The target is an acylphosphatase from Chloroflexota.

Target sequence: MDEVKQLYAIVHGRVQGVSFRYYTVQTARTLGLTGWVRNLPDGTVEVLAEGPCPPLEQLLAWLHEGSPAAVVKHVHYEWRDASGEYRDFRTRYFND

Starting minibinder sequence: MAELQRRARGLLIEPEVKAEIRRRLGKVARLRRAGDPRRARAALQQVASALFNIAESLEGKVAHEGPRPGDVAGARQLRRMHEIALALL

Predicted complex (target, then binder):
Amino acid sequence: MDEVKQLYAIVHGRVQGVSFRYYTVQTARTLGLTGWVRNLPDGTVEVLAEGPCPPLEQLLAWLHEGSPAAVVKHVHYEWRDASGEYRDFRTRYFND
Amino acid sequence: MAELQRRARGLLIEPEVKAEIRRRLGKVARLRRAGDPRRARAALQQVASALFNIAESLEGKVAHEGPRPGDVAGARQLRRMHEIALALL
């Protein structure tokens, strides 16, 4: 019930340049999740979110829909143990 | 390189993000002076990607929440720096 997990996801499709990261941040924050979202050079969006499983599942469902202008074709995802190292949810601009 | 470093000092964006861009451009400049063009190019590619992504994020925020003071200018600065970075690659 209160177990904290990590959702790691890679979103494929027309997902960059369509405000995807903006809506991901808003959705994750509304759900009380921590972590980050970033664009990858291959055109995908990478998401790492931590929190209880029910809100993480809601975020995962939203990632399949995406922002209004997005066309999500596939979501690769993995469940992992939470690191506990994040205090908010934000866009990440640097890959290291 | 000097142009990018000069423009980074004037960026109208969050101070921590601005500081990181400046630090990374300093590294690019040092690698170029040291004669390590492969590492300098890789570091500059990372900066170019960041400039693009920060500009896009700021433009998205403006589109959804309206501009705060400096947002439009900050996004333009980042887009211009992105163009300059690409020309150096």

Every structure here, and every gain, loss or neutral effect, is a computational estimate rather than a measurement.

The starting design is the first baseline, and its I21 only grazes target F94. If we introduce I21V, should we expect the binder to improve?

Yes, improvement is expected, and this variant becomes the baseline. The smaller valine, in helix 2, still only grazes F94, while binder H64 loses a hydrogen bond to target Y23. These contacts do not explain the gain.

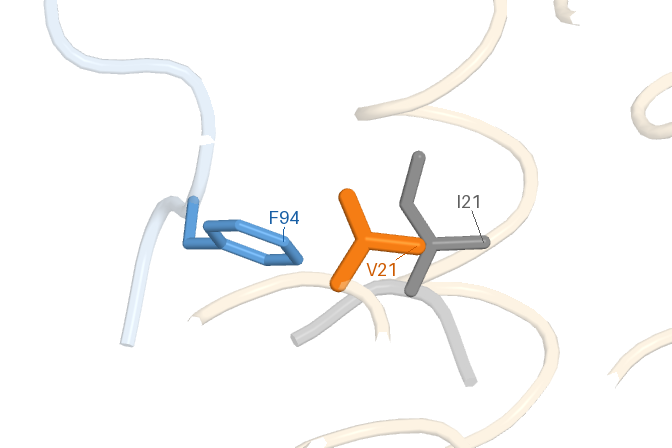
I21V beside target F94, with the old side chain in gray, the new one in orange and the target in blue. Here and below, any dashes link polar atoms that lie close in one sampled model; the text follows the consensus of the predictions, so the two can differ.

Binder H64, in helix 3, hydrogen-bonds to target S19 and rests against S19, Y22 and Y23. In which direction does H64I shift affinity?

Predicted affinity rises, and the swap is kept. Isoleucine gives up S19 but stays against both tyrosines, whose rings probably suit a nonpolar neighbour better than a polar one.

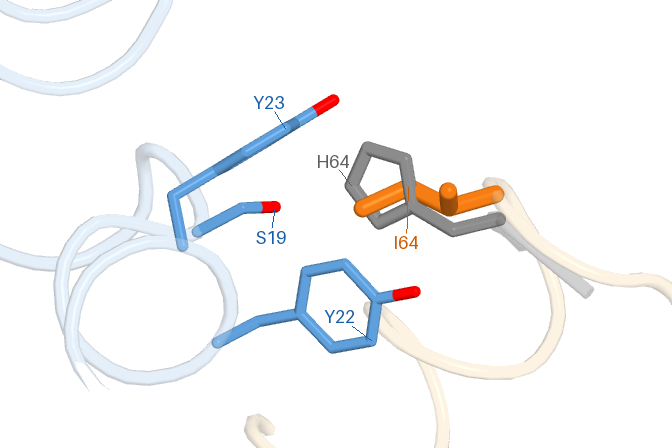
H64I with target S19, Y22 and Y23.

Binder E16, in helix 2, forms a salt bridge with target R90. Binder E56, in helix 3, forms another with target R21 and hydrogen-bonds to the backbone of target G17. Should E16R/E56R be a priority when choosing binders to make?

No, predicted binding falls sharply, and the baseline stands. The variant cannot be placed reliably on the target. Both swaps put a positive charge near a target arginine, so repulsion is plausible, but their effects are not separated here.

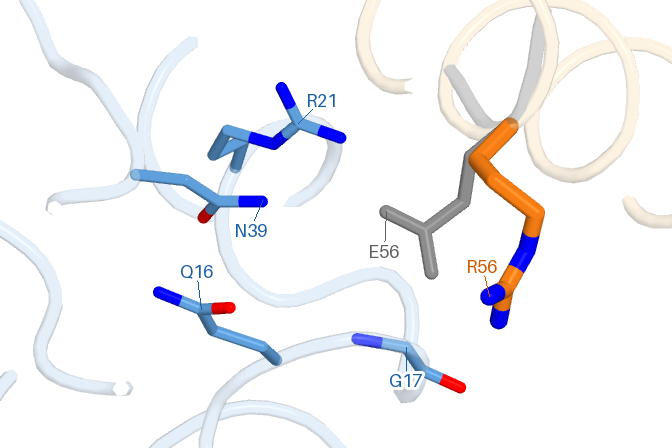
E56R, laid onto the earlier design's pose, with target Q16, G17, R21 and N39.

Binder V47, in helix 3, makes only glancing contact with target F94. Does V47M favour or disfavour binding?

It is predicted to do neither, so valine stays. The longer methionine does settle against F94, a reminder that added contact need not bring a benefit.

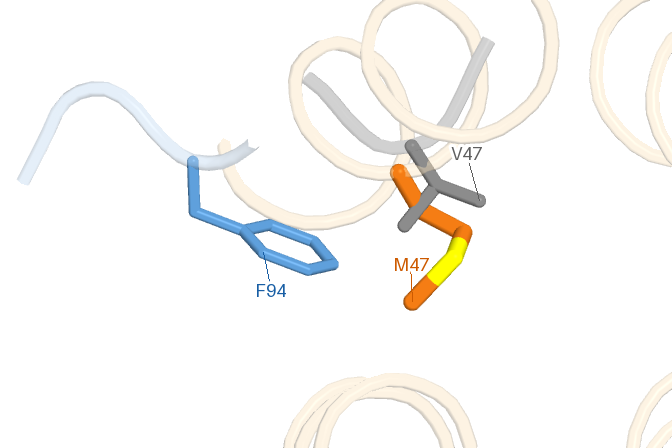
V47M beside target F94.

Binder E16 pairs with target R90, while binder R24, also in helix 2, lies against target F94 and forms a salt bridge with target D96. Is binding worse or better with E16R/R24H?

It is predicted to be far better, and both swaps enter the baseline. R16 forms a salt bridge with target D88 and lies against R90 despite their like charges. H24 keeps the F94 contact and hydrogen-bonds to D96. Elsewhere, binder V21 closes in on F94, binder R23 pairs with D96 and binder N53 meets target Y93, though binder E56 loses its bond to target G17. The compact histidine may let helix 2 seat more snugly, but this pair alone cannot assign the credit.

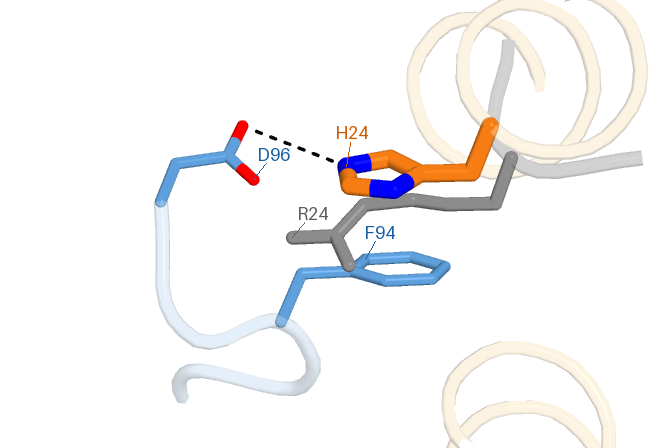
R24H with target F94 and D96.

Binder R16 now touches target D88 and R90, and binder H24 touches target F94 and D96. If we introduce R16E/H24N, should we expect an improvement?

No, expect a decline; the baseline is unchanged. E16 finds no lasting partner, and N24 stays against F94 without bonding to D96. Either loss could contribute.

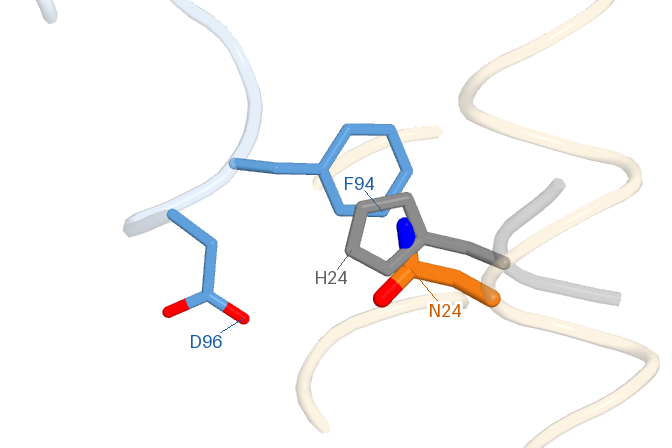
H24N with target F94 and D96.

Binder E56 forms a salt bridge with target R21 and, in this baseline, a hydrogen bond with target N39. Which way does E56F move affinity?

Computed affinity drops steeply, so glutamate stays. Phenylalanine leans on target G17 but makes neither polar interaction, and binder N53 also loses its hydrogen bond to N39. This patch appears to need an acidic partner for R21.

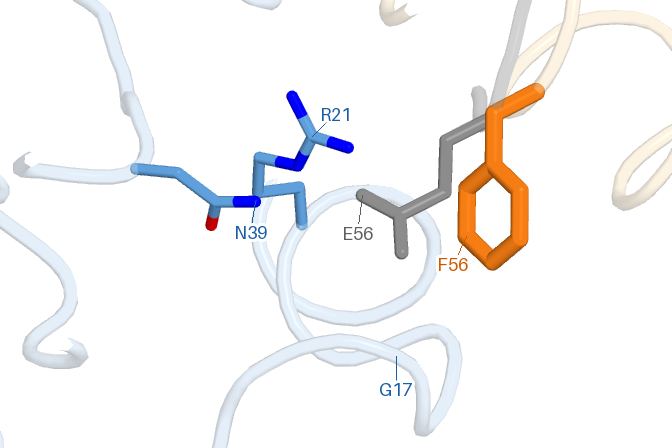
E56F with target G17, R21 and N39.

Binder R16 pairs with target D88 and lies along R90, while binder H24 meets target F94 and bonds to D96. Does R16K/H24M deserve priority?

No, modelled binding is far weaker, and the variant is set aside. No dependable bound arrangement emerges, so any reason is tentative. Lysine keeps the charge with shorter reach, while methionine cannot replace histidine's hydrogen bond.

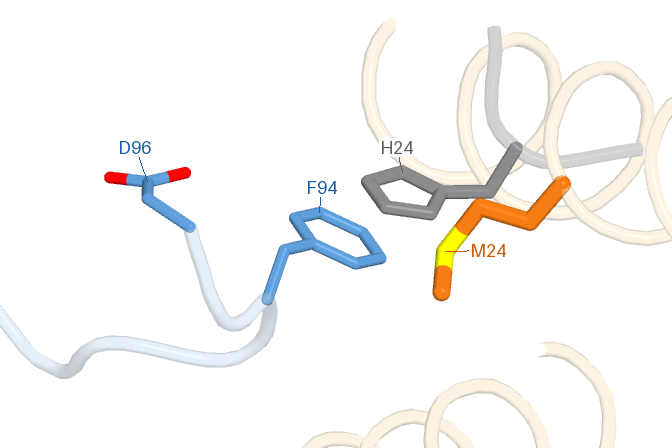
H24M with target F94 and D96.

Binder S49, in helix 3, has no consistent contact with the target. Does S49F help or hinder binding?

It helps predicted binding and joins the baseline. The ring lies across target strand residues N39 and L40 and the adjoining loop residue P41, and binder N53 now also presses against N39. The large side chain probably covers a surface that serine cannot reach.

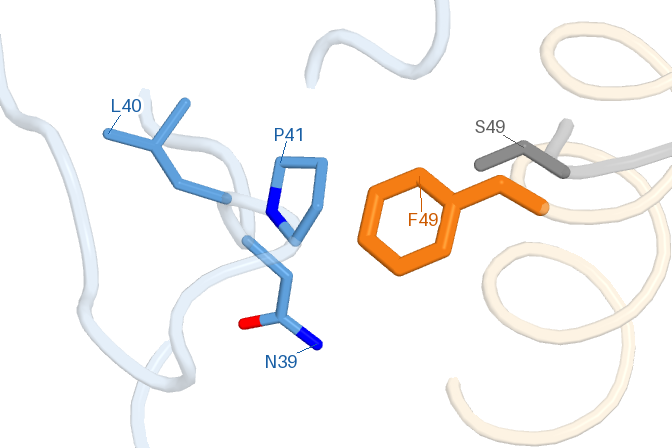
S49F with target N39, L40 and P41.

Binder N53, in helix 3, has a backbone hydrogen bond with target R21, bonds to target N39, and nestles against N39 and Y93. Is binding better or worse with N53L?

It is predicted to be much worse, so asparagine stays. Leucine keeps the backbone bond and the packing but loses the hydrogen bond to N39. Binder F49 also loses its packing with N39, and binder E56 its bond to it. The amide seems to organize this cluster in a way that similar bulk cannot.

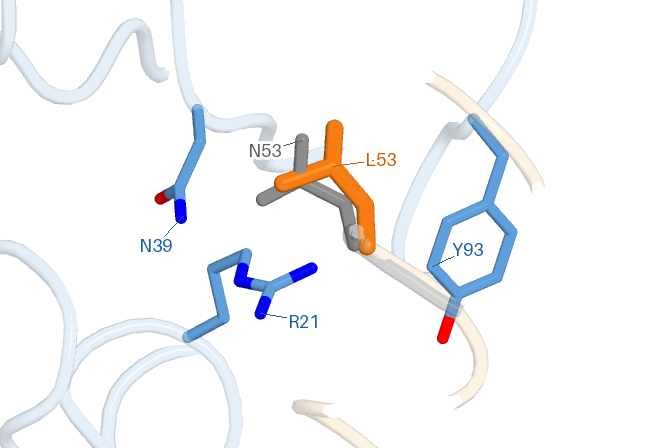
N53L with target R21, N39 and Y93.

Binder H24 engages target F94 and D96, and binder F49 covers target N39, L40 and P41. Should we expect H24N/F49N to improve the binder?

No, a decline is expected, and neither swap is kept. N24 again touches F94 without the D96 bond, N49 makes no stable contact, and binder N53 no longer presses against N39. Losses at both sites may contribute.

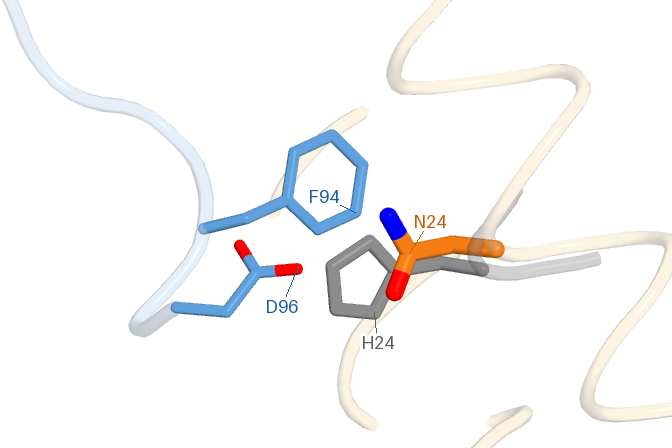
H24N beside target F94 and D96.

Binder A50, in helix 3, sits against target Y93 and F94. In which direction does A50L shift affinity?

Predicted affinity falls a long way, and alanine is retained. The variant has no trustworthy placement on the target. A methyl group probably fills the available room by these rings, and leucine would crowd them.

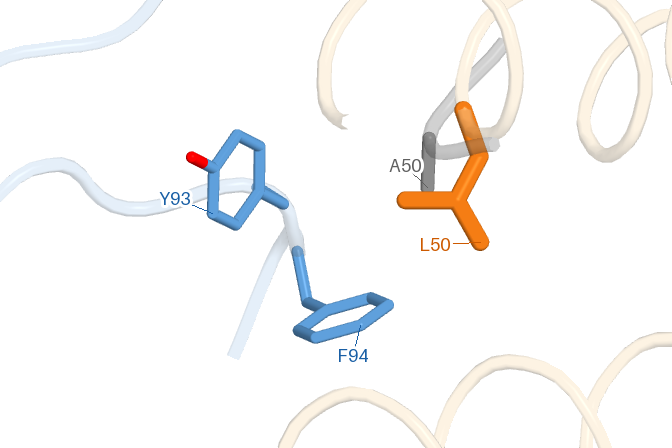
A50L with target Y93 and F94.

In the current baseline, binder R16 lies against the like-charged target R90, and binder F49 spans target N39, L40 and P41. Should R16Y/F49M be high on the list to make?

No, computed binding falls heavily, and the baseline holds. Y16 still touches R90, but M49 reaches only P41, and binder N53 loses its packing with N39. Binder Q46 gains a hydrogen bond to target N95, while binder E20 comes near the like-charged target D96. Poorer coverage and repulsion may both matter, though neither swap is isolated.

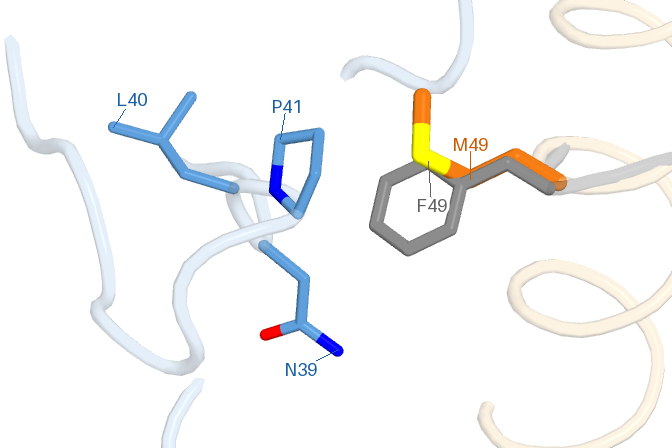
F49M with target N39, L40 and P41.

Binder R16 holds its positive charge close to target R90. Does R16E alone favour or disfavour binding?

Neither, by prediction, so arginine stays. Glutamate restores the salt bridge to R90 without a net benefit. This tolerance suggests that position 24 drives both the gain with E16R/R24H and the decline with R16E/H24N, although the baseline has since changed.

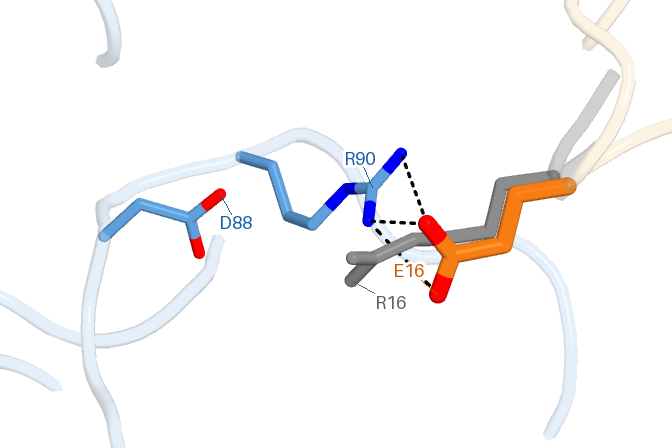
R16E with target D88 and R90.

Binder E14, in a loop, forms a salt bridge with target R90. Is binding worse or better with E14N?

Predicted binding is about the same, and the swap is not kept. Asparagine has no persistent target contact, so the bridge seems to contribute little, perhaps because water competes for these charges.

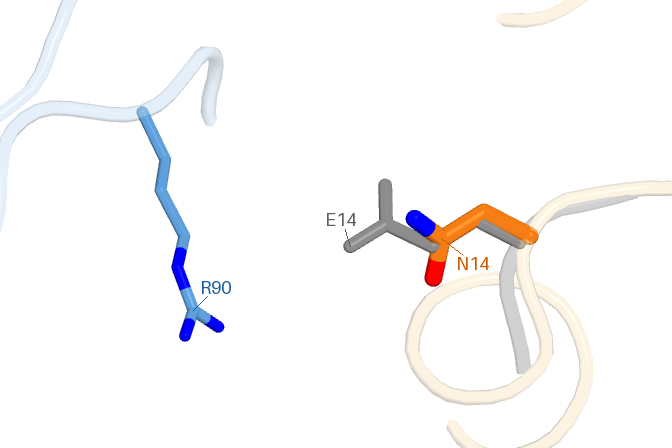
E14N beside target R90.

Binder G60, in helix 3, just brushes target S19. If we introduce G60D, should we expect the binder to improve?

Yes, improvement is expected, and the swap is carried forward. Aspartate fits against S19 and hydrogen-bonds to it, although binder E56 loses its bond to target N39. The new polar contact probably outweighs that loss, and replacing glycine may also steady the helix.

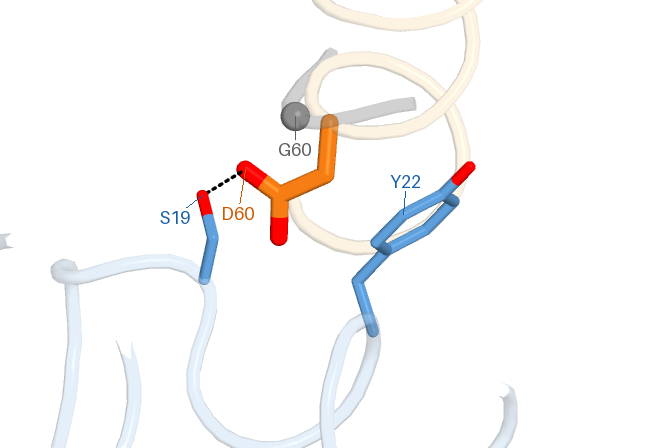
G60D with target S19 and Y22.

The best design overall carries E16R/I21V/R24H/S49F/G60D/H64I. It is predicted to bind far better than the start, with a confidently modelled interface.

Final sequence: MAELQRRARGLLIEPRVKAEVRRHLGKVARLRRAGDPRRARAALQQVAFALFNIAESLEDKVAIEGPRPGDVAGARQLRRMHEIALALL

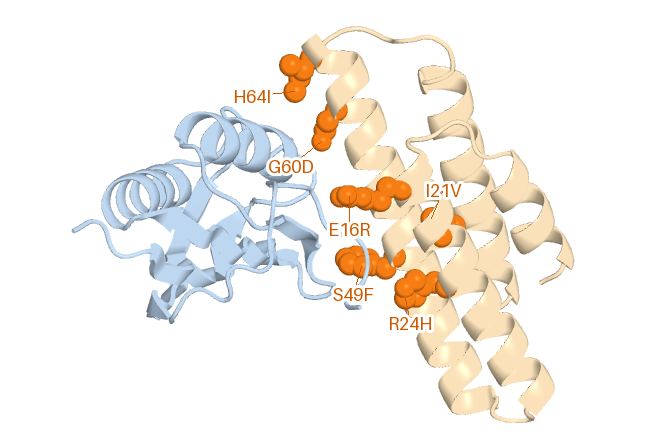
The whole final complex, with the target in pale blue, the binder in pale orange and side chains that differ from the start as orange spheres.

For this target, the predictions favour a polar centre on binder helix 3: an amide at position 53 to bond with target N39, and acids at 56 and 60 to meet target R21 and S19. Around it, they favour nonpolar groups of fitting size: an aromatic ring at 49 over target N39, L40 and P41, a small alanine at 50 against target Y93 and F94, and isoleucine at 64 against target Y22 and Y23. Binder S57 and E65 add hydrogen bonds but are untested.

On helix 2, the predictions favour valine over isoleucine at 21 and, on evidence from paired swaps, histidine at 24 to touch target F94 while bonding to D96. Binder positions 14, 16 and 47 tolerate the single swaps tried. The changes to avoid are extra bulk at 50, hydrophobic replacements at 53 or 56, and probably a positive charge at 56 or the loss of the rings at 24 and 49.